# Shaping a nanobody against an Ornithobacterium sorting domain protein

The target is a secretion system C-terminal sorting domain-containing protein from Ornithobacterium rhinotracheale, or possibly one domain of it.

Target sequence: MKKYLLVLLLAIAYMHAESFGDFQRSEAVGCQSFENKIDQDRVKLSPNPAVDSFKVYVEDGEEIKGITIYSILGSVVFNKEVSSKSKKSIEINISNLKKGKYLVKVFFADNSSEVKPLIKQ

Starting nanobody binder: QVQLAETGGGLVQPGGARTLSCAASESSLRFVLMGWYRQAPGKPRELVAEIWRGGVTNYGDSLKGRFTISRDNAANTVNLQMNNLAPEDTALYYCNALQFEDDSLYEYWGQGTQVTVSS

In silico complex, binder last:
């Protein structure tokens, strides 16, 4: 029992040390299957890449209060307050944005937030 | 293999101050966003402060005014100055960084540094 427990603890510590950063982020995947991508999906953006618009799809039980789009330098390029608690999706027009990479920050009614990549074509 | 290393944790008296530092193994300018989160026992992890590559900063709701985030590009660090600390600030503080690469967003975390405010 003690020898097995020690071996198990060392294996856990070894996996934690070797999985620094990458593996700690993938809570929902299997033991060795790991991606460094953000996999928290309270909302989804589609289409992405987007041309002139995209929709923010809200998962069941989630309520958002705002959407902000940032350039990769942190400048706000779009901001919208959301007051409806029943919406399943929210359409965002980005026809005036330059082509490139953006970060979409979605604010939830519980004061948490989630960040998603957006590619504008 | 990005690594984030936190330093500066420890025991502090109420009303005291402490600076946390996060050193990145690669240039911090490769990250679009870096920040500090904290988790107290039995509570969810929460945002403390974040700083964008362009210098824009944001703070958690009740933490603004006591805490200041800054970037030192020469030292390749992101620092959190904490003032007027109280027992409710006791938590494990984590460095976080976001990298935008290959049309995907990647997130990295440090191991955390404990800050304990005695009563």
């Amino acid at each position: 029992m003690k020898k097995y427990l020690l071996v198990l603890l060392l294996a856990i510590a070894y996996m934690h040390a070797e999985s620094f950063g990458d593996f700690q982020r993938s809570e929902a995947v299997g033991c060795q299957s790991f991606e460094n991508k953000i996999d928290q999906d309270r909302v989804k953006l589609s289409p992405n890449p987007a041309v002139d618009s995209f929709k923010v799809y809200v998962e069941d039980g989630e309520e958002i209060k705002g959407i902000t789009i940032y350039s990769i330098l942190g400048s706000v390029v779009f901001n919208k307050e959301v007051s409806s608690k029943s919406k399943k999706s929210i359409e965002i027009n980005i026809s005036n944005l330059k082509k490139g990479k953006y970060l979409v920050k979605v604010f939830f009614a519980d004061n948490s937030s989630e960040v998603k990549p957006l590619i504008k074509q | 293999q990005v690594q984030l290393a936190e330093t500066g944790g420890g025991l502090v008296q109420p009303g005291g101050a402490r600076t946390l530092s996060c050193a990145a193994s690669e240039s911090s300018l490769r990250f679009v966003l870096m920040g500090w989160y904290r988790q107290a026992p039995g509570k969810p992890r929460e945002l403390v402060a974040e700083i964008w590559r362009g210098g824009v900063t944001n703070y958690g709701d009740s933490l603004k005014g006591r805490f200041t985030i800054s970037r030192d590009n020469a030292a390749n660090t992101v620092n959190l100055q904490m003032n007027n600390l109280a027992p409710e600030d006791t938590a494990l503080y984590y460095c976080n960084a976001l990298q935008f690469e290959d049309d995907s967003l990647y997130e990295y975390w440090g191991q955390g540094t404990q800050v304990t405010v005695s009563s």

The site combines nonpolar strand residues of the target (Leu103, Val115, Pro117, Ile119) with its Ile72–Gly74 loop and its Tyr70, Lys101 and Lys105. Numbering runs sequentially along each chain and follows no antibody scheme. All structures and outcomes here come from computer prediction, with nothing measured in a laboratory.

## 1. G54S and D103E

What happens when the starting binder takes G54S in CDR2 and D103E in CDR3?

Prediction: The pair is a predicted gain, and both swaps carry forward. Binder Gly54 made a backbone hydrogen bond with target Leu73; serine bonds to that backbone through its hydroxyl and also packs against the residue. Binder Glu103 rests on target Ile119, as the aspartate did. The pose shifts, adding a backbone hydrogen bond from binder Asp102 to target Lys101 while giving up contacts with target Lys37 and Ile38. This mutant cannot apportion the credit.

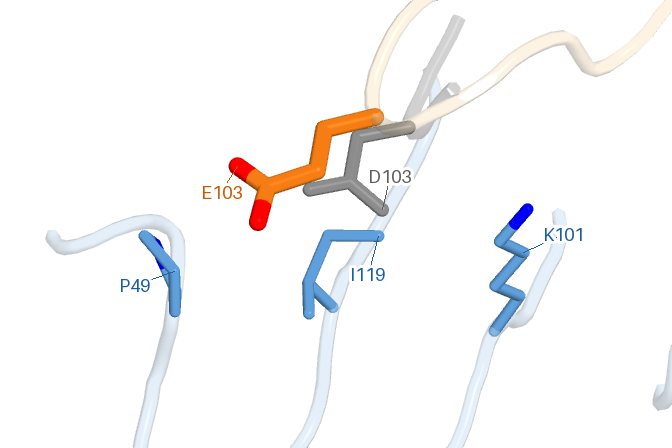
D103E is shown with the old side chain gray, the new one orange, and target Pro49, Lys101 and Ile119 blue. These views use one predicted model apiece and draw its polar contacts as dashes; the text counts only contacts that most of the models share.

## 2. S54R

How does the binder fare with a long, charged arginine replacing Ser54?

Prediction: S54R is predicted to be very harmful. Arginine still lies against target Leu73 but loses the hydrogen bond to its backbone, and binder Val32 leaves target Ile72. This loop probably suits a small residue that can bond at close range.

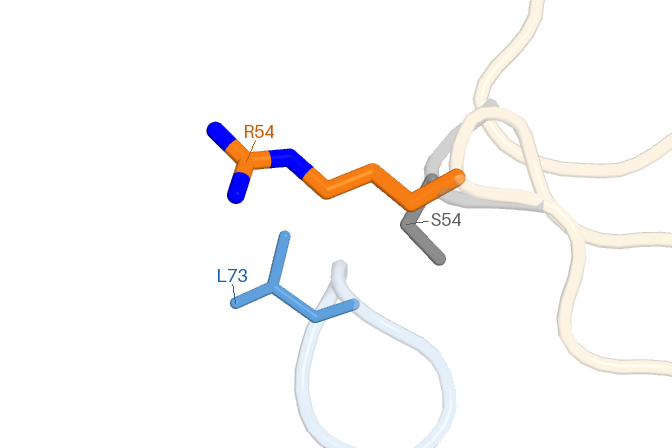
S54R is shown beside target Leu73.

## 3. L105F

What does L105F, an aromatic swap in the binder's CDR3, do?

Prediction: It is predicted to be harmless, but brings no gain and is not kept. Leucine touched target Leu103, Val115, Lys116 and Pro117, and phenylalanine retains Leu103 and Pro117. Binder Phe100 meanwhile trades target Ile119 for Ile72. Either side chain seems to cover enough nonpolar surface.

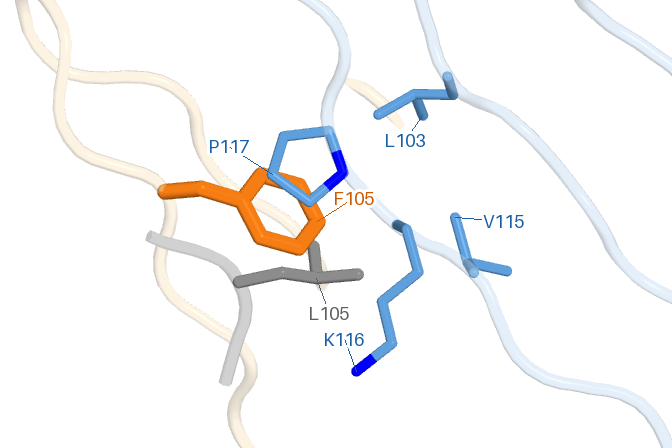
L105F is shown with target Leu103, Val115, Lys116 and Pro117.

## 4. E103W and L105F

What if E103W accompanies L105F in CDR3?

Prediction: This mutant is a large predicted loss. Binder Glu103 had rested on target Ile119 and binder Leu105 on the nonpolar patch, but now the binder cannot be placed reliably. Since L105F alone was tolerated, suspicion falls on the bulky tryptophan, by itself or in combination.

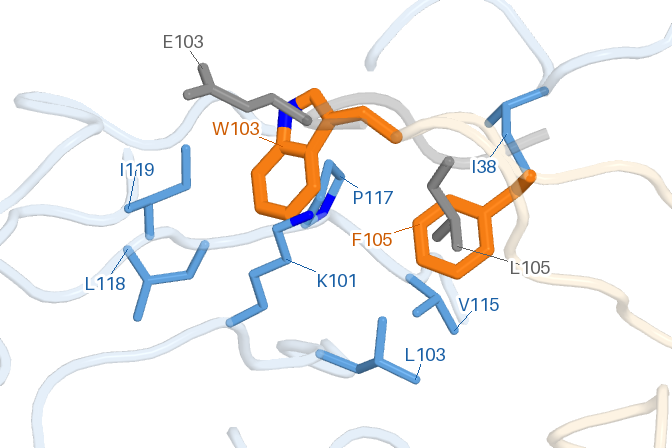
L105F and E103W appear with target residues including Leu103, Val115, Pro117 and Ile119.

## 5. L105T

How does threonine compare with leucine at binder position 105?

Prediction: L105T is predicted to be very harmful. No dependable pose emerges, so there are no new contacts to inspect. Threonine is shorter and more polar, and presumably cannot cover target Leu103, Val115 and Pro117 as leucine did.

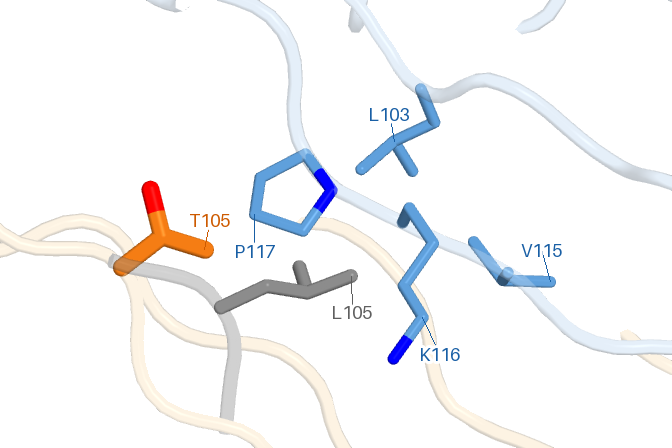
L105T is shown with target Leu103, Val115, Lys116 and Pro117.

## 6. D102G

What follows from removing a CDR3 side chain with D102G?

Prediction: The swap is predicted to be helpful and joins the best design so far. The hydrogen bond to target Lys101 survives, since it uses the binder's backbone. Binder Glu107 gains contact with target Ile38, while binder Phe100 leaves target Ile119. Glycine's flexibility may let the loop settle more comfortably.

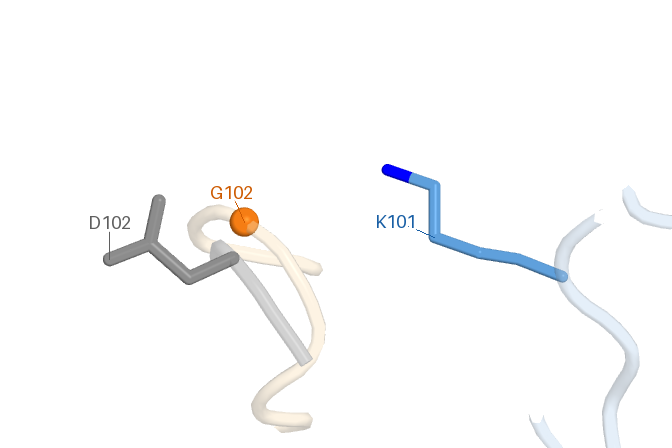
D102G is shown beside target Lys101.

## 7. F31D

Does F31D, which trades a ring for an acid in CDR1, matter?

Prediction: It is a predicted loss. Neither residue holds a steady contact with the target, so the contacts do not explain the result. The pose shifts, perhaps because binder Phe31 helps shape its own loop.

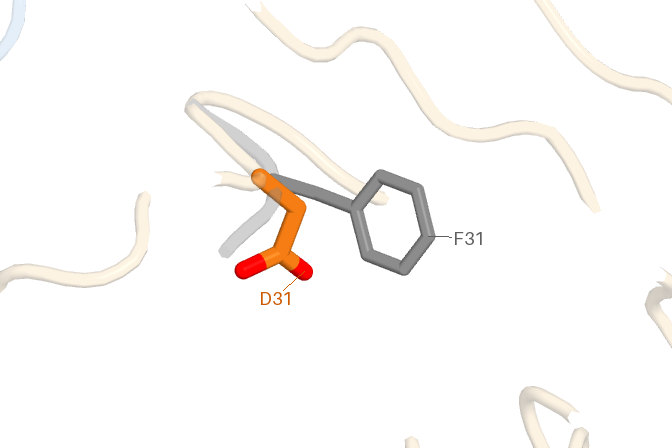
F31D is shown with the old binder laid onto the new pose and no target residue near enough to draw.

## 8. F31W and L105W

What do two tryptophans, F31W in CDR1 and L105W in CDR3, bring?

Prediction: They bring a large predicted loss. In the best design so far, binder Phe31 has no lasting target contact, while binder Leu105 packs against target Ile38, Val115 and Pro117 and shares a backbone hydrogen bond with Ile38. The mutant has no trustworthy pose. Tryptophan may overfill the space at 105, though neither swap is tested alone.

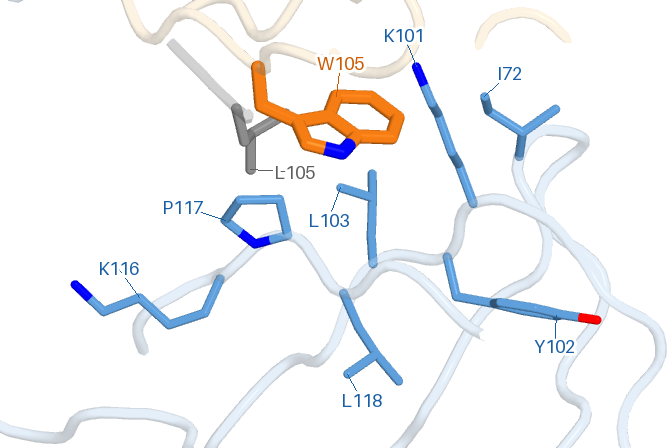
L105W appears with target residues including Ile72, Lys101, Leu103 and Pro117.

## 9. S28G

How does the binder respond to S28G in CDR1?

Prediction: The predicted effect is neutral, and serine stays. Neither residue steadily engages the target. Binder Glu107 slips off target Ile38 at no evident cost, suggesting that this contact is dispensable.

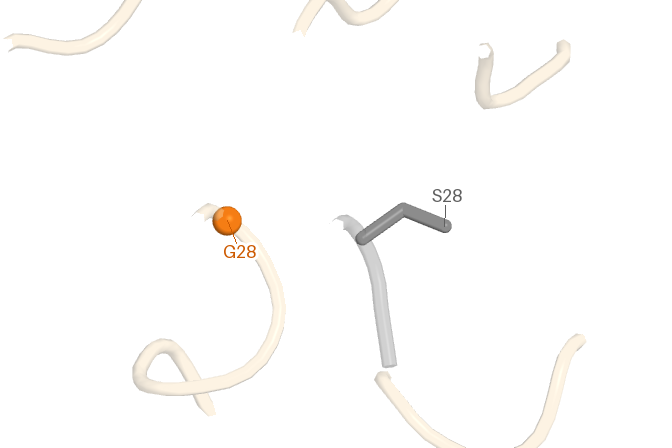
S28G is shown with no target residue close enough to draw.

## 10. V32F and N58M

What comes of combining V32F in CDR1 with N58M in CDR2?

Prediction: The combination is predicted to be very harmful. Binder Val32 packed against target Ile72 and binder Asn58 grazed target Tyr70, but neither replacement keeps a steady contact. Binder Trp52 also loses target Leu103, and binder Glu107 loses target Ile38. Added bulk may displace the binder, with either swap potentially responsible.

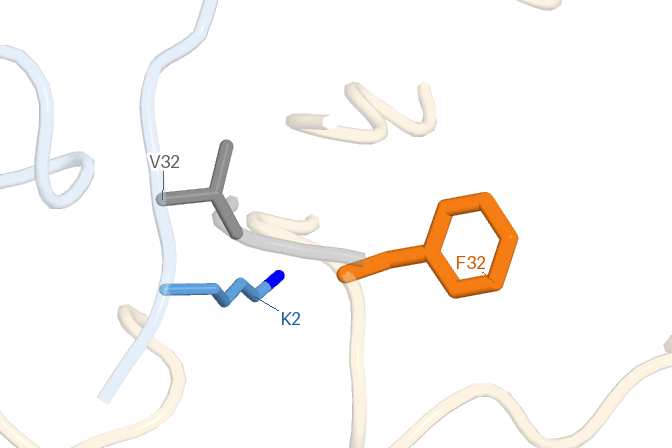
V32F is shown with target Lys2, the old binder laid onto the new pose.

## 11. R30N and S54Y

How do R30N in CDR1 and S54Y in CDR2 fare together?

Prediction: The result is a predicted loss. Binder position 30 has no stable target contact before or after. Binder Tyr54 leans on target Leu73 but lacks serine's hydrogen bond to its backbone. That echoes S54R and is a plausible cause, although R30N may contribute.

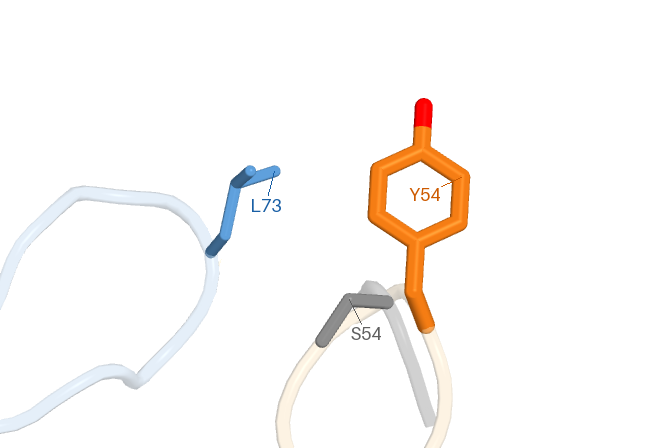
S54Y is shown beside target Leu73.

## 12. E103D

What happens when E103D restores the binder's original aspartate in CDR3?

Prediction: The reversal is predicted to be harmless, and glutamate stays. Both acids rest on target Ile119, and a new contact between binder Gln1 and target Gln32 makes no apparent difference. This hints that G54S mattered more in the first mutant, although CDR3 has since changed.

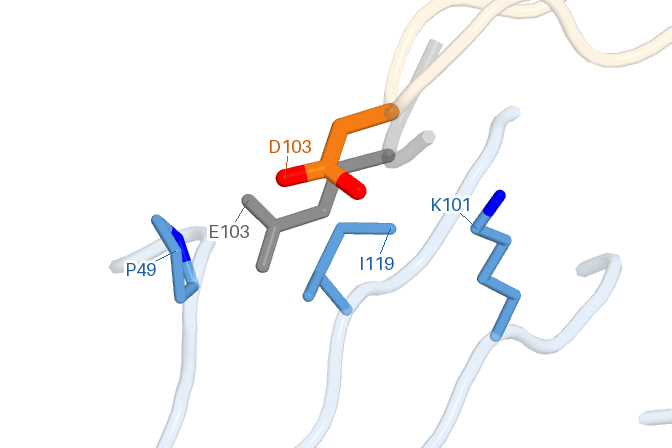
E103D is shown with target Pro49, Lys101 and Ile119.

## 13. E101Q

What is the effect of removing a CDR3 charge with E101Q?

Prediction: Essentially no change is predicted, and the swap is set aside. Neither glutamate nor glutamine has a consistent partner on the target, so this charge seems to matter little.

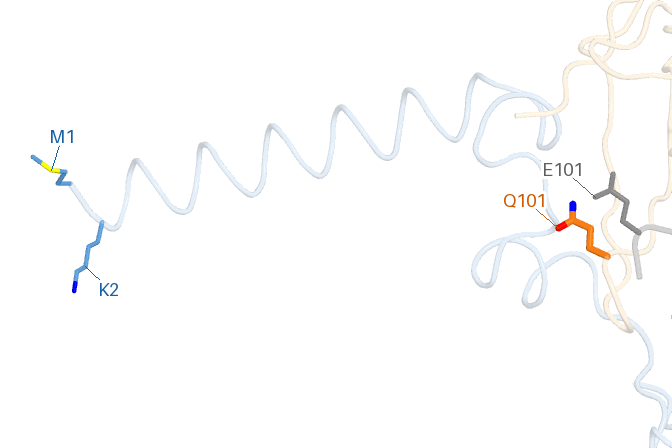
E101Q is shown with target Met1 and Lys2.

## 14. E26L

What about E26L, which makes an acidic CDR1 position nonpolar?

Prediction: This swap is predicted to be harmless and is not adopted. Leucine, like glutamate, finds no regular target contact. Binder Glu107 again lets go of target Ile38 without an apparent penalty.

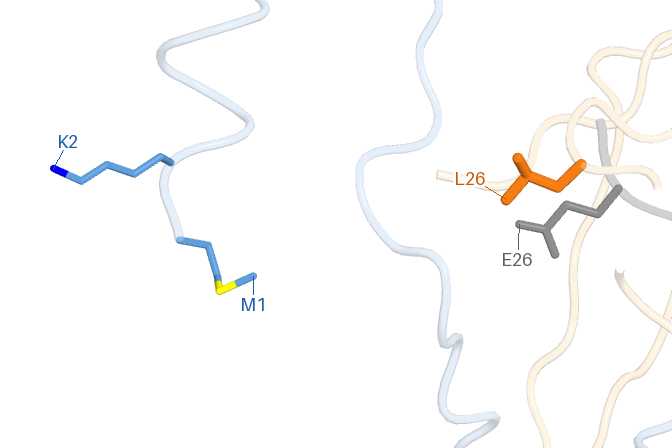
E26L is shown with target Met1 and Lys2.

## 15. F31L and L98A

How does the binder take two smaller side chains, F31L in CDR1 and L98A in CDR3?

Prediction: A large loss is predicted. Binder Leu98 packed against target Val115, and alanine loses that contact, possibly leaving a gap. Binder position 31 has no steady contact either way, but it was sensitive in F31D, so L98A cannot take all the blame.

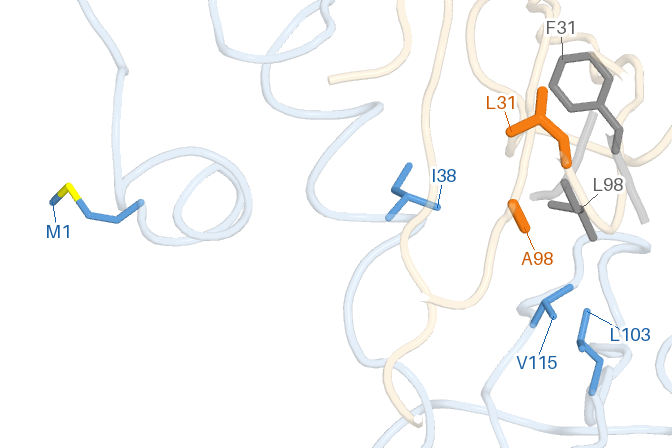
L98A and F31L appear with target Met1, Ile38, Leu103 and Val115.

## 16. S27L and R30M

What results from making CDR1 more hydrophobic with S27L and R30M?

Prediction: The pair is predicted to be harmful. The pose moves, yet neither position steadily touches the target before or after, so the contacts offer no explanation.

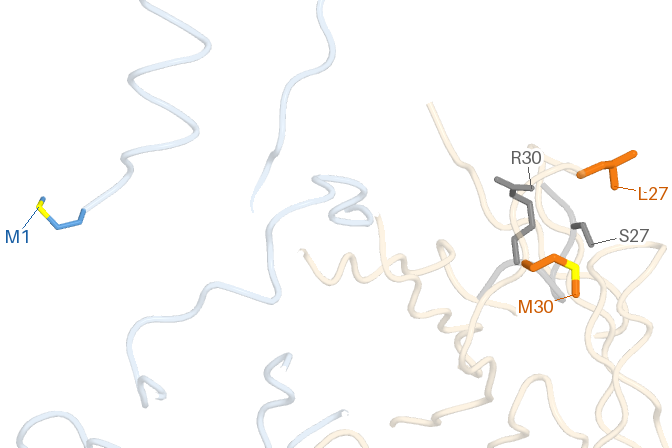
R30M and S27L are shown with target Met1.

## 17. W52F

What does a smaller aromatic ring, W52F, do in CDR2?

Prediction: It is a predicted gain and carries forward. Phenylalanine keeps tryptophan's contacts with target Tyr70, Leu73, Gly74 and Leu103, giving up Ile72. As the pose adjusts, binder Leu33 reaches target Leu103 and binder Asn58 forms a hydrogen bond to target Tyr70, while binder Glu107 leaves target Ile38. The smaller ring probably lets its neighbours approach more closely.

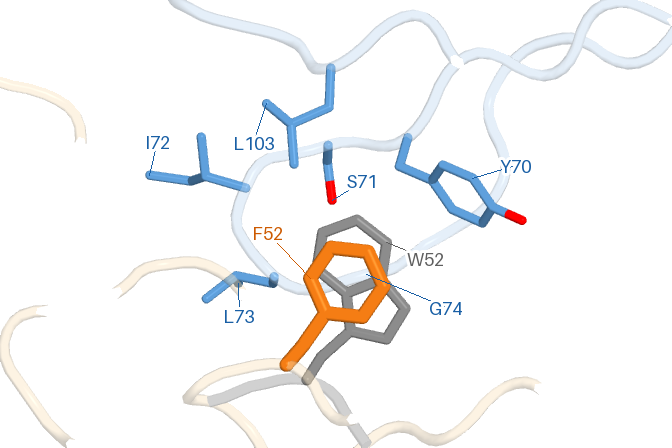
W52F is shown with target Tyr70, Ser71, Ile72, Leu73, Gly74 and Leu103.

## 18. Y108H

How does Y108H, at the end of CDR3, affect the design?

Prediction: The mutant is predicted to be neutral, so tyrosine remains. Tyrosine lay against target Phe34, whereas histidine meets the neighbouring Glu35. One loop contact appears to serve about as well as the other.

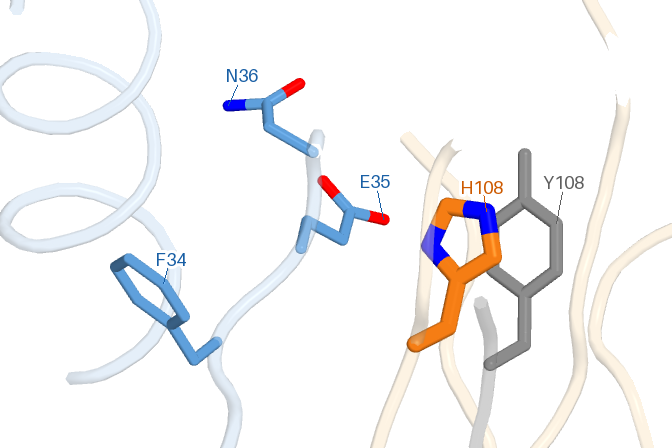
Y108H is shown with target Phe34, Glu35 and Asn36.

## 19. E50I

What happens when E50I replaces a CDR2 acid with a branched hydrocarbon?

Prediction: The swap is predicted to be harmful. Binder Glu50 formed a salt bridge with target Lys105. Isoleucine only brushes target Val115, and the binder adopts a different pose. The charge pair likely helps set its orientation.

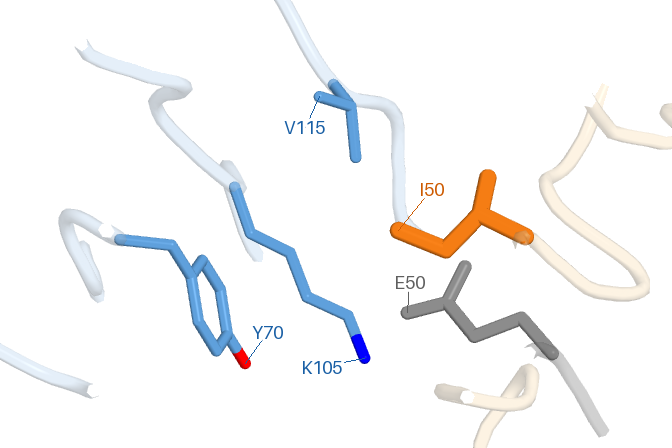
E50I is shown with target Tyr70, Lys105 and Val115.

## The resulting design and what the target wants

The best design overall carries W52F, G54S, D102G and D103E. It is a large predicted gain over the start, with a confidently modelled interface.

Final binder sequence: QVQLAETGGGLVQPGGARTLSCAASESSLRFVLMGWYRQAPGKPRELVAEIFRSGVTNYGDSLKGRFTISRDNAANTVNLQMNNLAPEDTALYYCNALQFEGESLYEYWGQGTQVTVSS

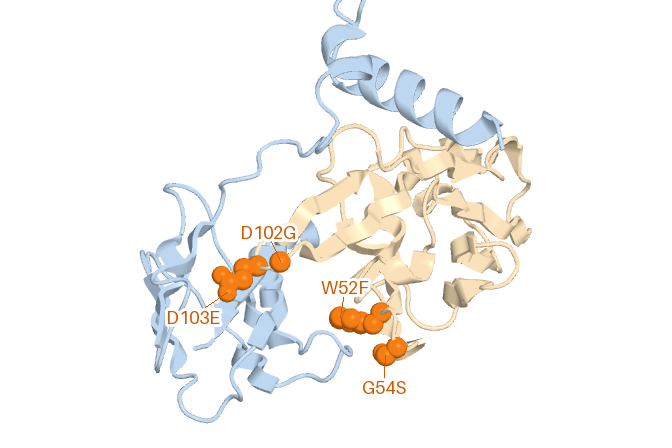
The whole final complex shows the target in pale blue and the binder in pale orange, with side chains that differ from the start as orange spheres.

The predictions favor well-sized nonpolar side chains over the target's strands. Binder Val32, Leu33, Phe52, Phe100 and Leu105 gather around target Leu103, and binder Leu98 covers target Val115. Phenylalanine is preferred to tryptophan at binder position 52, while leucine or phenylalanine serves at 105.

They also favor specific polar partners: binder Glu50 for target Lys105, a small Ser54 for the backbone of target Leu73, and binder Asn58 for target Tyr70. In the binder's CDR3, glycine is preferred to aspartate at 102, and either acid suits 103.

The predictions argue against large side chains at binder position 54, threonine at 105 and replacing the acid at 50. E103W, L105W, V32F, N58M and L98A deserve caution, though each appears only in a double mutant. Binder positions 26, 28, 101 and 108 tolerate the swaps tried, but every mutant involving 30 or 31 is a predicted loss, so a residue without target contacts may still be worth keeping.